The target is a 3'-5' exonuclease from Gammaproteobacteria, or possibly one domain of it. Its binding site spans two helical stretches and the neighboring strands and loops.

Target sequence: MDPVFLDTETTGLDAGAQALEIGLVNARGERIFETRLKPTVAIDPAAAAVHGISDEDLVSAPSWPDIAQQLQHHIGRRPLVIFNADFDTRILKQTAAAHNDPASWLDSLTVYCAMRLAAGYYGPTNRYGTISLSGAVSQAGLSWAGEAHSAVTDAVMTARVVNNIAGYWRELQCEMNDGAGR

Starting 70-residue minibinder: NSDFKERLIEMLDGIRKSSRDMKEAQAEAGKFLRMLREYRPGLTEEEVKEIKEFAKKVFQDVITIFLLLL

Predicted starting complex, target first:
Amino acid sequence: MDPVFLDTETTGLDAGAQALEIGLVNARGERIFETRLKPTVAIDPAAAAVHGISDEDLVSAPSWPDIAQQLQHHIGRRPLVIFNADFDTRILKQTAAAHNDPASWLDSLTVYCAMRLAAGYYGPTNRYGTISLSGAVSQAGLSWAGEAHSAVTDAVMTARVVNNIAGYWRELQCEMNDGAGR
Amino acid sequence: NSDFKERLIEMLDGIRKSSRDMKEAQAEAGKFLRMLREYRPGLTEEEVKEIKEFAKKVFQDVITIFLLLL
Repeated sequence: MDPVFLDTETTGLDAGAQALEIGLVNARGERIFETRLKPTVAIDPAAAAVHGISDEDLVSAPSWPDIAQQLQHHIGRRPLVIFNADFDTRILKQTAAAHNDPASWLDSLTVYCAMRLAAGYYGPTNRYGTISLSGAVSQAGLSWAGEAHSAVTDAVMTARVVNNIAGYWRELQCEMNDGAGR
Repeated sequence: NSDFKERLIEMLDGIRKSSRDMKEAQAEAGKFLRMLREYRPGLTEEEVKEIKEFAKKVFQDVITIFLLLL
């Protein structure tokens, strides 16, 4: 099964934080699903400074219960790749919990962390052994596909980083026998 | 006779013997690919083929996912 790539924008970083934007794309960077969400908590000013999303932008946005089944359907049984998998999976669970939804299906997903792959391949950029998405994009020599700090754009860039690393592995599978002497 | 091949095989063998947390496997796959890239100029084509076959056994699920992106 082909993987899908997810990213979120959030109200903040803490245990009460919730998703306020979700982007889901395929491995070619084509949009599968995109939504904004009305959170039940205030947006931290530091988060708003990063993504530019305000409460006014979310007045007509759906809530988690309105979209959870669609998100589950669009992921299906496919592997889910997230740049920082621990963070966004926690945020989705916290968002569901704010609506008394146990979201047990999130626990059944096969989730991959592109940050761990990238940190190993490009080398960590900090003492915690991690790399930022922008750091990985720079190391891969990629141009941004749109506005940074939107969920869809960041999911596309995650897919492109993973494809850059996979391209190296594929290059090493060049068939010597196929070219060798027919 | 490459010291680099021996280092890569030793790394792969150590990973094979360790726990298979999927997140750890991805980090180790990344580190392996970086070291393979850095050591590549000192390896023969035959050595690269040997290393790749061993890596497929060690990283089968991780490599399968990334090959599907191709």

All structures and outcomes here are computed, and none is measured. Each round mutates the best binder so far, the template, which is replaced only when a variant outperforms it.

Round 1 changes R to H at position 40, K to I at 52, K to R at 56 and L to F at 70. In this variant, predicted binding is far weaker than in the template. Binder K52 and K56, in helix 3, originally lie against target W169, while the other two residues only graze the target. The variant has no reliable pose, leaving the cause unresolved.

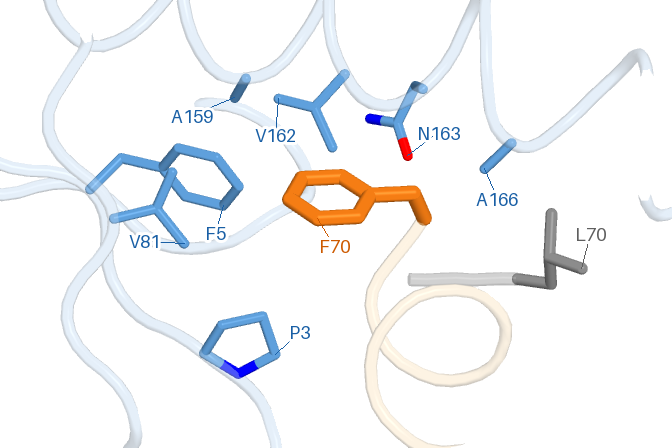
L to F at position 70, overlaid on the template's pose near target F5, V162 and A166, with the old side chain gray, the new one orange and target residues blue. Dashes in these pictures mark polar contacts in a single prediction; the text counts only contacts that most of the models share.

Round 2 changes K to R at position 23 and A to L at 55. Our model estimates that the pair greatly diminishes binding. In helix 2, binder R23 keeps the salt bridge to target D86 but brings its positive charge close to target R116. Binder L55 still touches target W169, while binder R34 loses a hydrogen bond to the target backbone. Either repulsion or added bulk could be responsible.

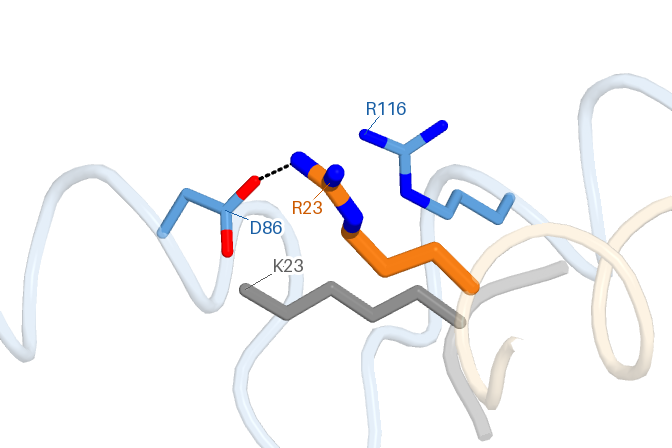
K to R at position 23, with target D86 and R116.

Round 3 changes K to Y at position 23 and Q to H at 26. Swapped into the template, these mutations severely impair predicted binding. Tyrosine cannot form the salt bridge to target D86, and histidine may not reproduce the glutamine's hydrogen bond to the backbone of target C113. No dependable pose emerges to test either idea.

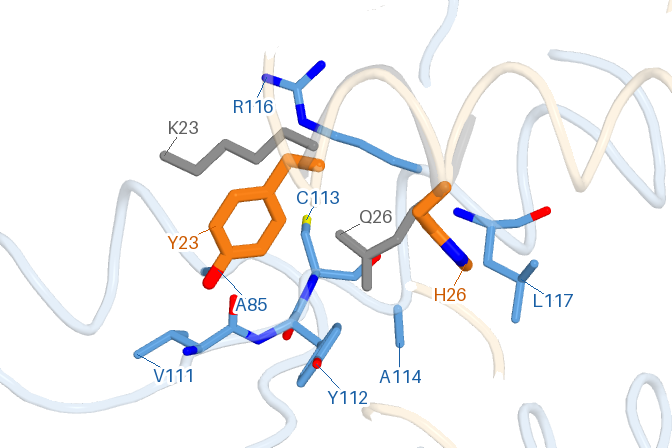
K to Y at position 23 and Q to H at 26, overlaid on the template's pose near target Y112, C113 and R116.

Round 4 changes F to N at position 32, R to S at 34, R to K at 40 and L to E at 70. This form is predicted to perform far worse than the template. Of the residues replaced, only R34 in helix 2 makes substantial contact, hydrogen-bonding to the backbone of target G120 and resting on target Y121. Serine is probably too short for this, although the new pose is uncertain.

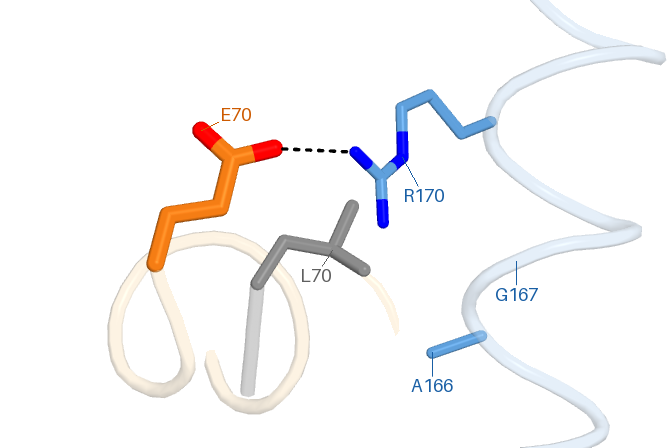
L to E at position 70, with target A166 and R170.

Round 5 changes R to E at position 34 and F to E at 66. Predicted binding is badly impaired, and the binder has no well-defined placement. Glutamate cannot donate arginine's hydrogen bond, and a charge should be a poor substitute for the helix 4 phenylalanine that covers hydrophobic target L117 and V162.

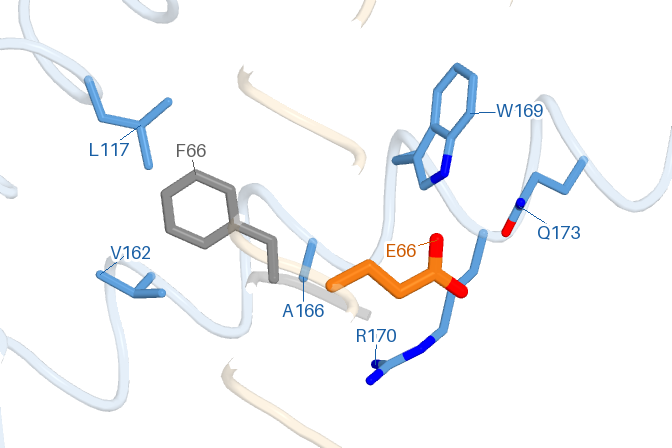
F to E at position 66, with target L117, V162 and W169.

Round 6 changes K to W at position 49 and L to R at 70. The pair is roughly neutral for predicted binding, so the template stays. Binder position 49, in helix 3, loses its contact with target M176, and the terminal residue remains peripheral. Binder L69 gains a backbone hydrogen bond to target R170, which may compensate.

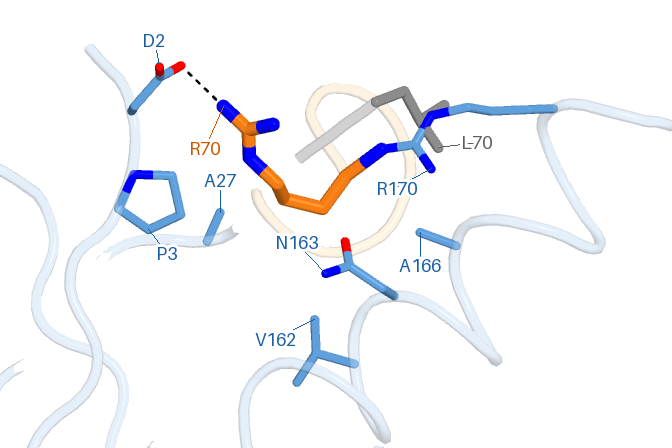
L to R at position 70, with target A166 and R170.

Round 7 changes Q to V at position 26, A to Y at 27, R to L at 37 and L to Y at 67. The modelled bond with the target is much weaker than in the template. Valine and leucine cannot make the original side-chain hydrogen bonds to target C113 and Y121, and the tyrosines may crowd target R116 and W169. Without a trustworthy pose, these remain conjectures.

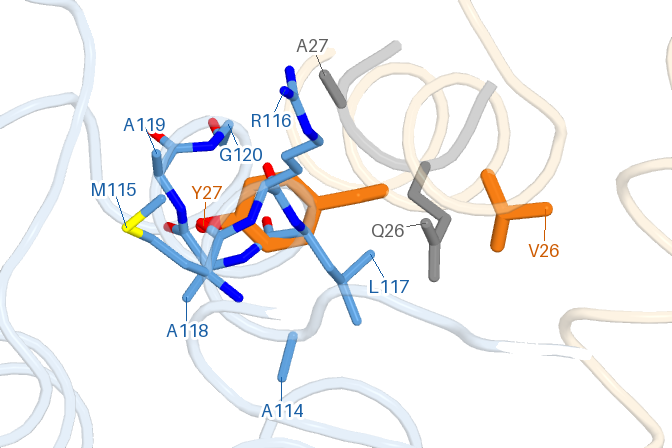
Q to V at position 26 and A to Y at 27, overlaid on the template's pose near target R116 and L117.

Round 8 changes K to R at position 23, F to Q at 32, A to D at 55 and K to S at 56. Our model estimates that these mutations sharply diminish binding, and it finds no settled pose. The last three replace residues bordering target W169, whose aromatic ring plausibly prefers nonpolar neighbors.

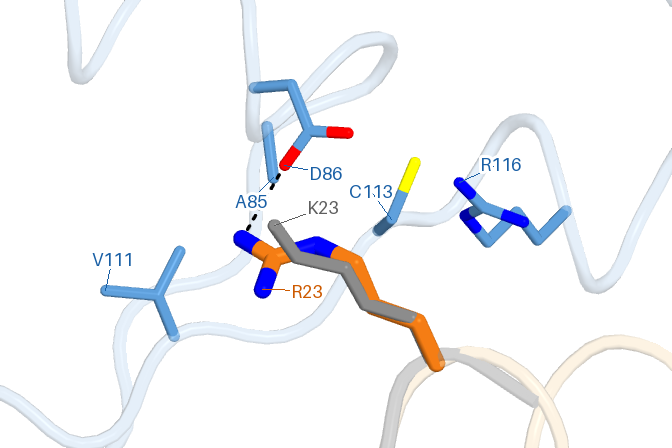
K to R at position 23, with target D86, C113 and R116.

Round 9 changes K to A at position 23, L to D at 36, L to M at 68 and L to N at 70. Introduced into the template, the set strongly impairs predicted binding. It removes the lysine that pairs with target D86 and puts a charge where binder L36 meets target L172. The latter may be costly, but the new contacts cannot be established.

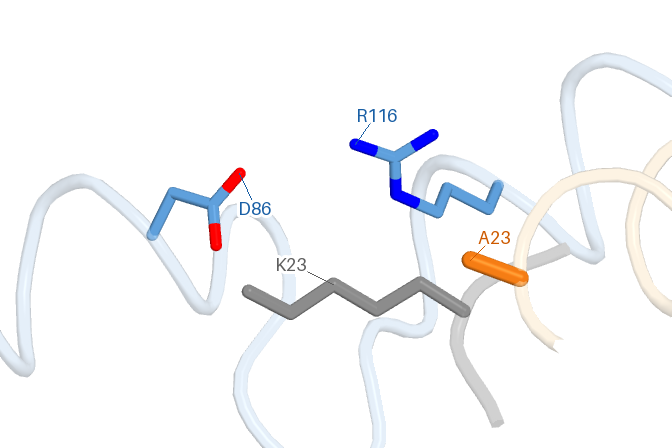
K to A at position 23, overlaid on the template's pose near target D86 and R116.

Round 10 changes M to K at position 22, K to D at 23, R to K at 37 and K to R at 49. This form is predicted to perform better than the template and replaces it. Binder K22 still rests on target Y112, while R49 only brushes target M176. Binder D23 gives up the salt bridge and sits near the like-charged target D86, but hydrogen-bonds to the backbone of target C113. Binder K37 stays on target Y168 without the arginine's hydrogen bonds.

Elsewhere, binder E24 gains a salt bridge to target R116, binder R34 adds a hydrogen bond to the backbone of target Y121, and binder Q26 trades its C113 hydrogen bond for contact with target L117. A more acidic patch may suit target R116, though no mutation can be credited alone.

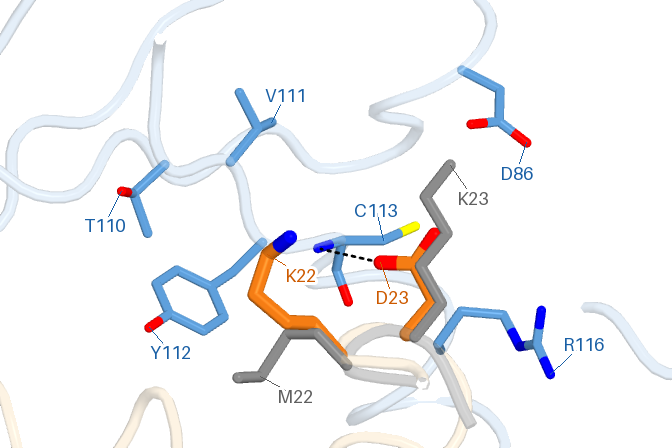
K to D at position 23 and M to K at 22, with target D86, Y112, C113 and R116.

Round 11 changes R to N at position 34 and R to K at 40. Predicted binding is heavily impaired. Binder K40 preserves the salt bridge that R40 makes with target E175 in the current template, whereas the shorter N34 loses the hydrogen bonds to the backbone of target G120 and Y121. Position 34 is therefore the likelier cause, although binder E24 also loses its salt bridge.

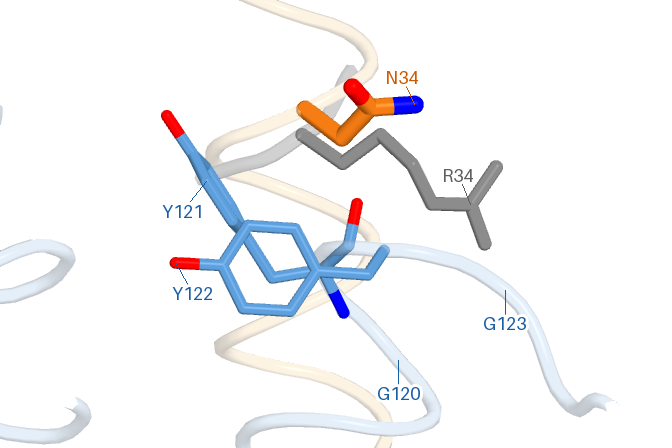
R to N at position 34, with target G120 and Y121.

Round 12 changes R to I at position 40 and E to Q at 45. The pair is predicted to be highly unfavorable for binding. Binder I40, in helix 2, touches target L172 but cannot pair with target E175, and Q45 adds almost no contact. The pose shifts and binder E24 parts from target R116, suggesting that hydrophobic contact does not make up for the lost charge pairs.

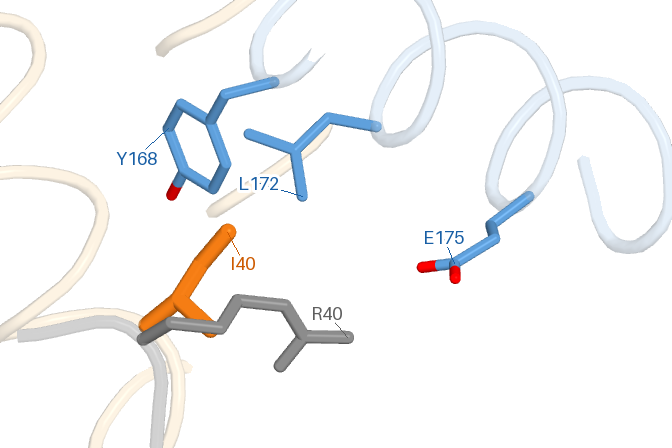
R to I at position 40, with target Y168, L172 and E175.

Round 13 changes Q to N at position 26, E to Q at 46, A to S at 55 and L to E at 69. In this variant, the computed interaction is far weaker than in the template. The binder shifts, and its shortened residue 26 only skims target R116 and L117. Binder E69 leaves the patch that leucine occupies on target P3, V162 and N163, probably because a charge suits it poorly. The other two positions change little in their contacts.

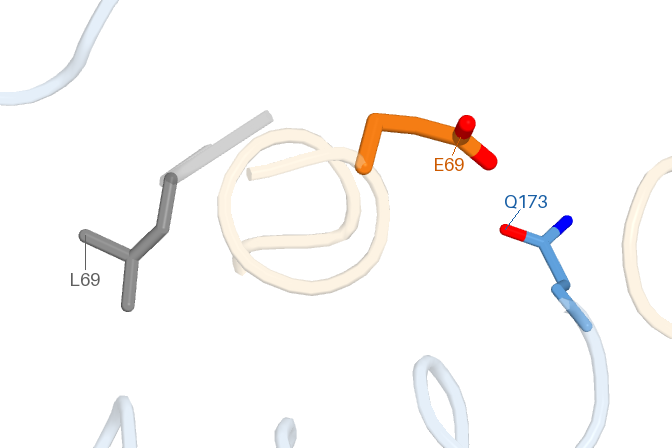
L to E at position 69, with the old binder overlaid on the new pose near target Q173.

Round 14 changes K to H at position 52 and T to P at 64. Our model estimates that the pair boosts binding, and it becomes the template. Binder H52 loses lysine's hydrogen bond to the backbone of target L172 but lies against target W169, L172 and M176, and binder V48 also reaches M176. The ring may fit this nonpolar surface better. Binder P64 makes no lasting contact but could stiffen the loop before helix 4, so the credit cannot be divided.

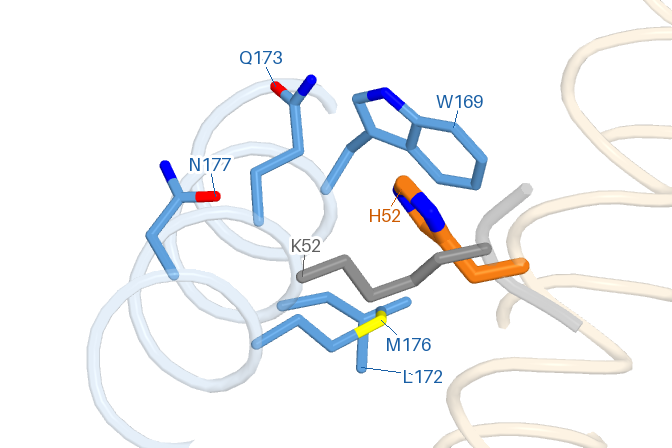
K to H at position 52, with target W169, L172 and M176.

Round 15 changes L to P at position 33, F to Y at 66, L to F at 68 and L to M at 70. Placed in the template, these mutations greatly impair predicted binding. Binder P33 loses contact with target Y168 and may distort helix 2. Binder Y66 keeps target W169 but loses L117 and A166, perhaps because its hydroxyl is hard to bury. Binder F68 moves toward target F5 and V162, and M70 disengages.

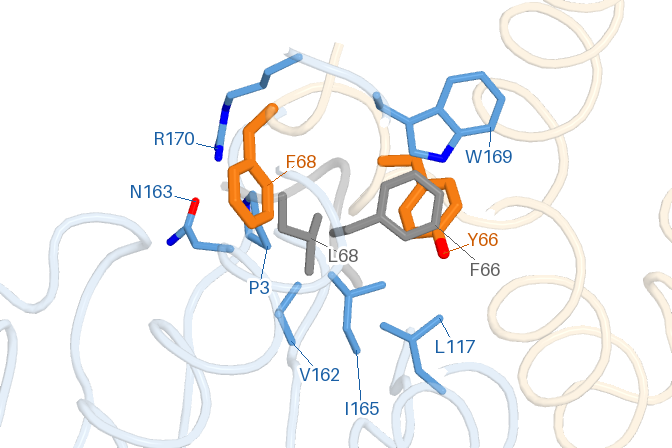
L to F at position 68 and F to Y at 66, with the old binder overlaid on the new pose near target P3, L117, V162 and W169.

Round 16 changes D to K at position 23, R to M at 34, F to Y at 66 and L to V at 69. This form is predicted to perform much worse than the template. Binder K23 restores the salt bridge to target D86, but M34 cannot hydrogen-bond to the target backbone. The pose shifts, and binder Y66 and V69 leave their hydrophobic contacts. These losses appear to outweigh the recovered charge pair.

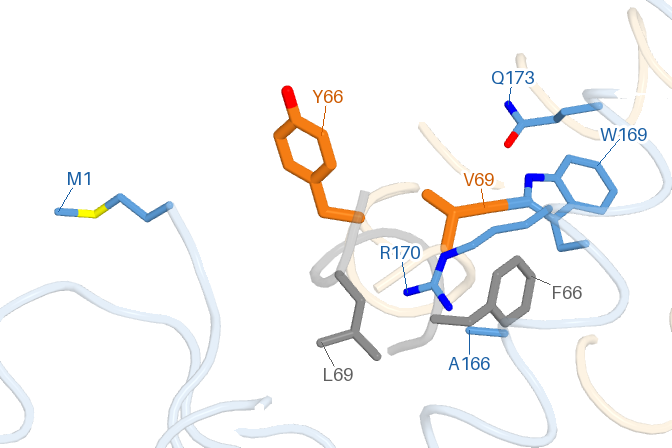
F to Y at position 66 and L to V at 69, with the old binder overlaid on the new pose near target M1, W169 and R170.

The best design is the round 14 variant, which also carries the round 10 mutations. It has a confidently modelled interface and is predicted to bind far better than the starting binder.

Final sequence: NSDFKERLIEMLDGIRKSSRDKDEAQAEAGKFLRMLKEYRPGLTEEEVREIHEFAKKVFQDVIPIFLLLL

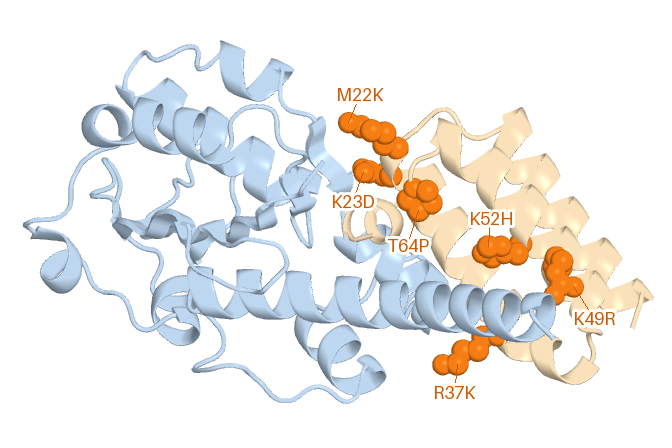
The final complex, with the target pale blue, the binder pale orange and side chains that differ from the start as orange spheres.

The predictions favor a binder that covers the target's nonpolar surface and anchors its edges with polar contacts. Because mutations come in groups, individual preferences are inferences. Hydrophobic binder residues I65, F66, L68 and L69 fill the patch around target P3, Y112, L117 and V162, while binder L33, H52, A55, F59 and L67 surround target W169. Binder position 34 appears to need a long hydrogen-bond donor such as arginine for the backbone of target G120 and Y121, and position 40 a positive charge for target E175. Near target R116, the favored design has D23 and Q26, with no salt bridge to target D86. The predictions argue against charges at binder positions 36, 55, 66 and 69, tyrosine at 66, proline within helix 2 and replacement of R34.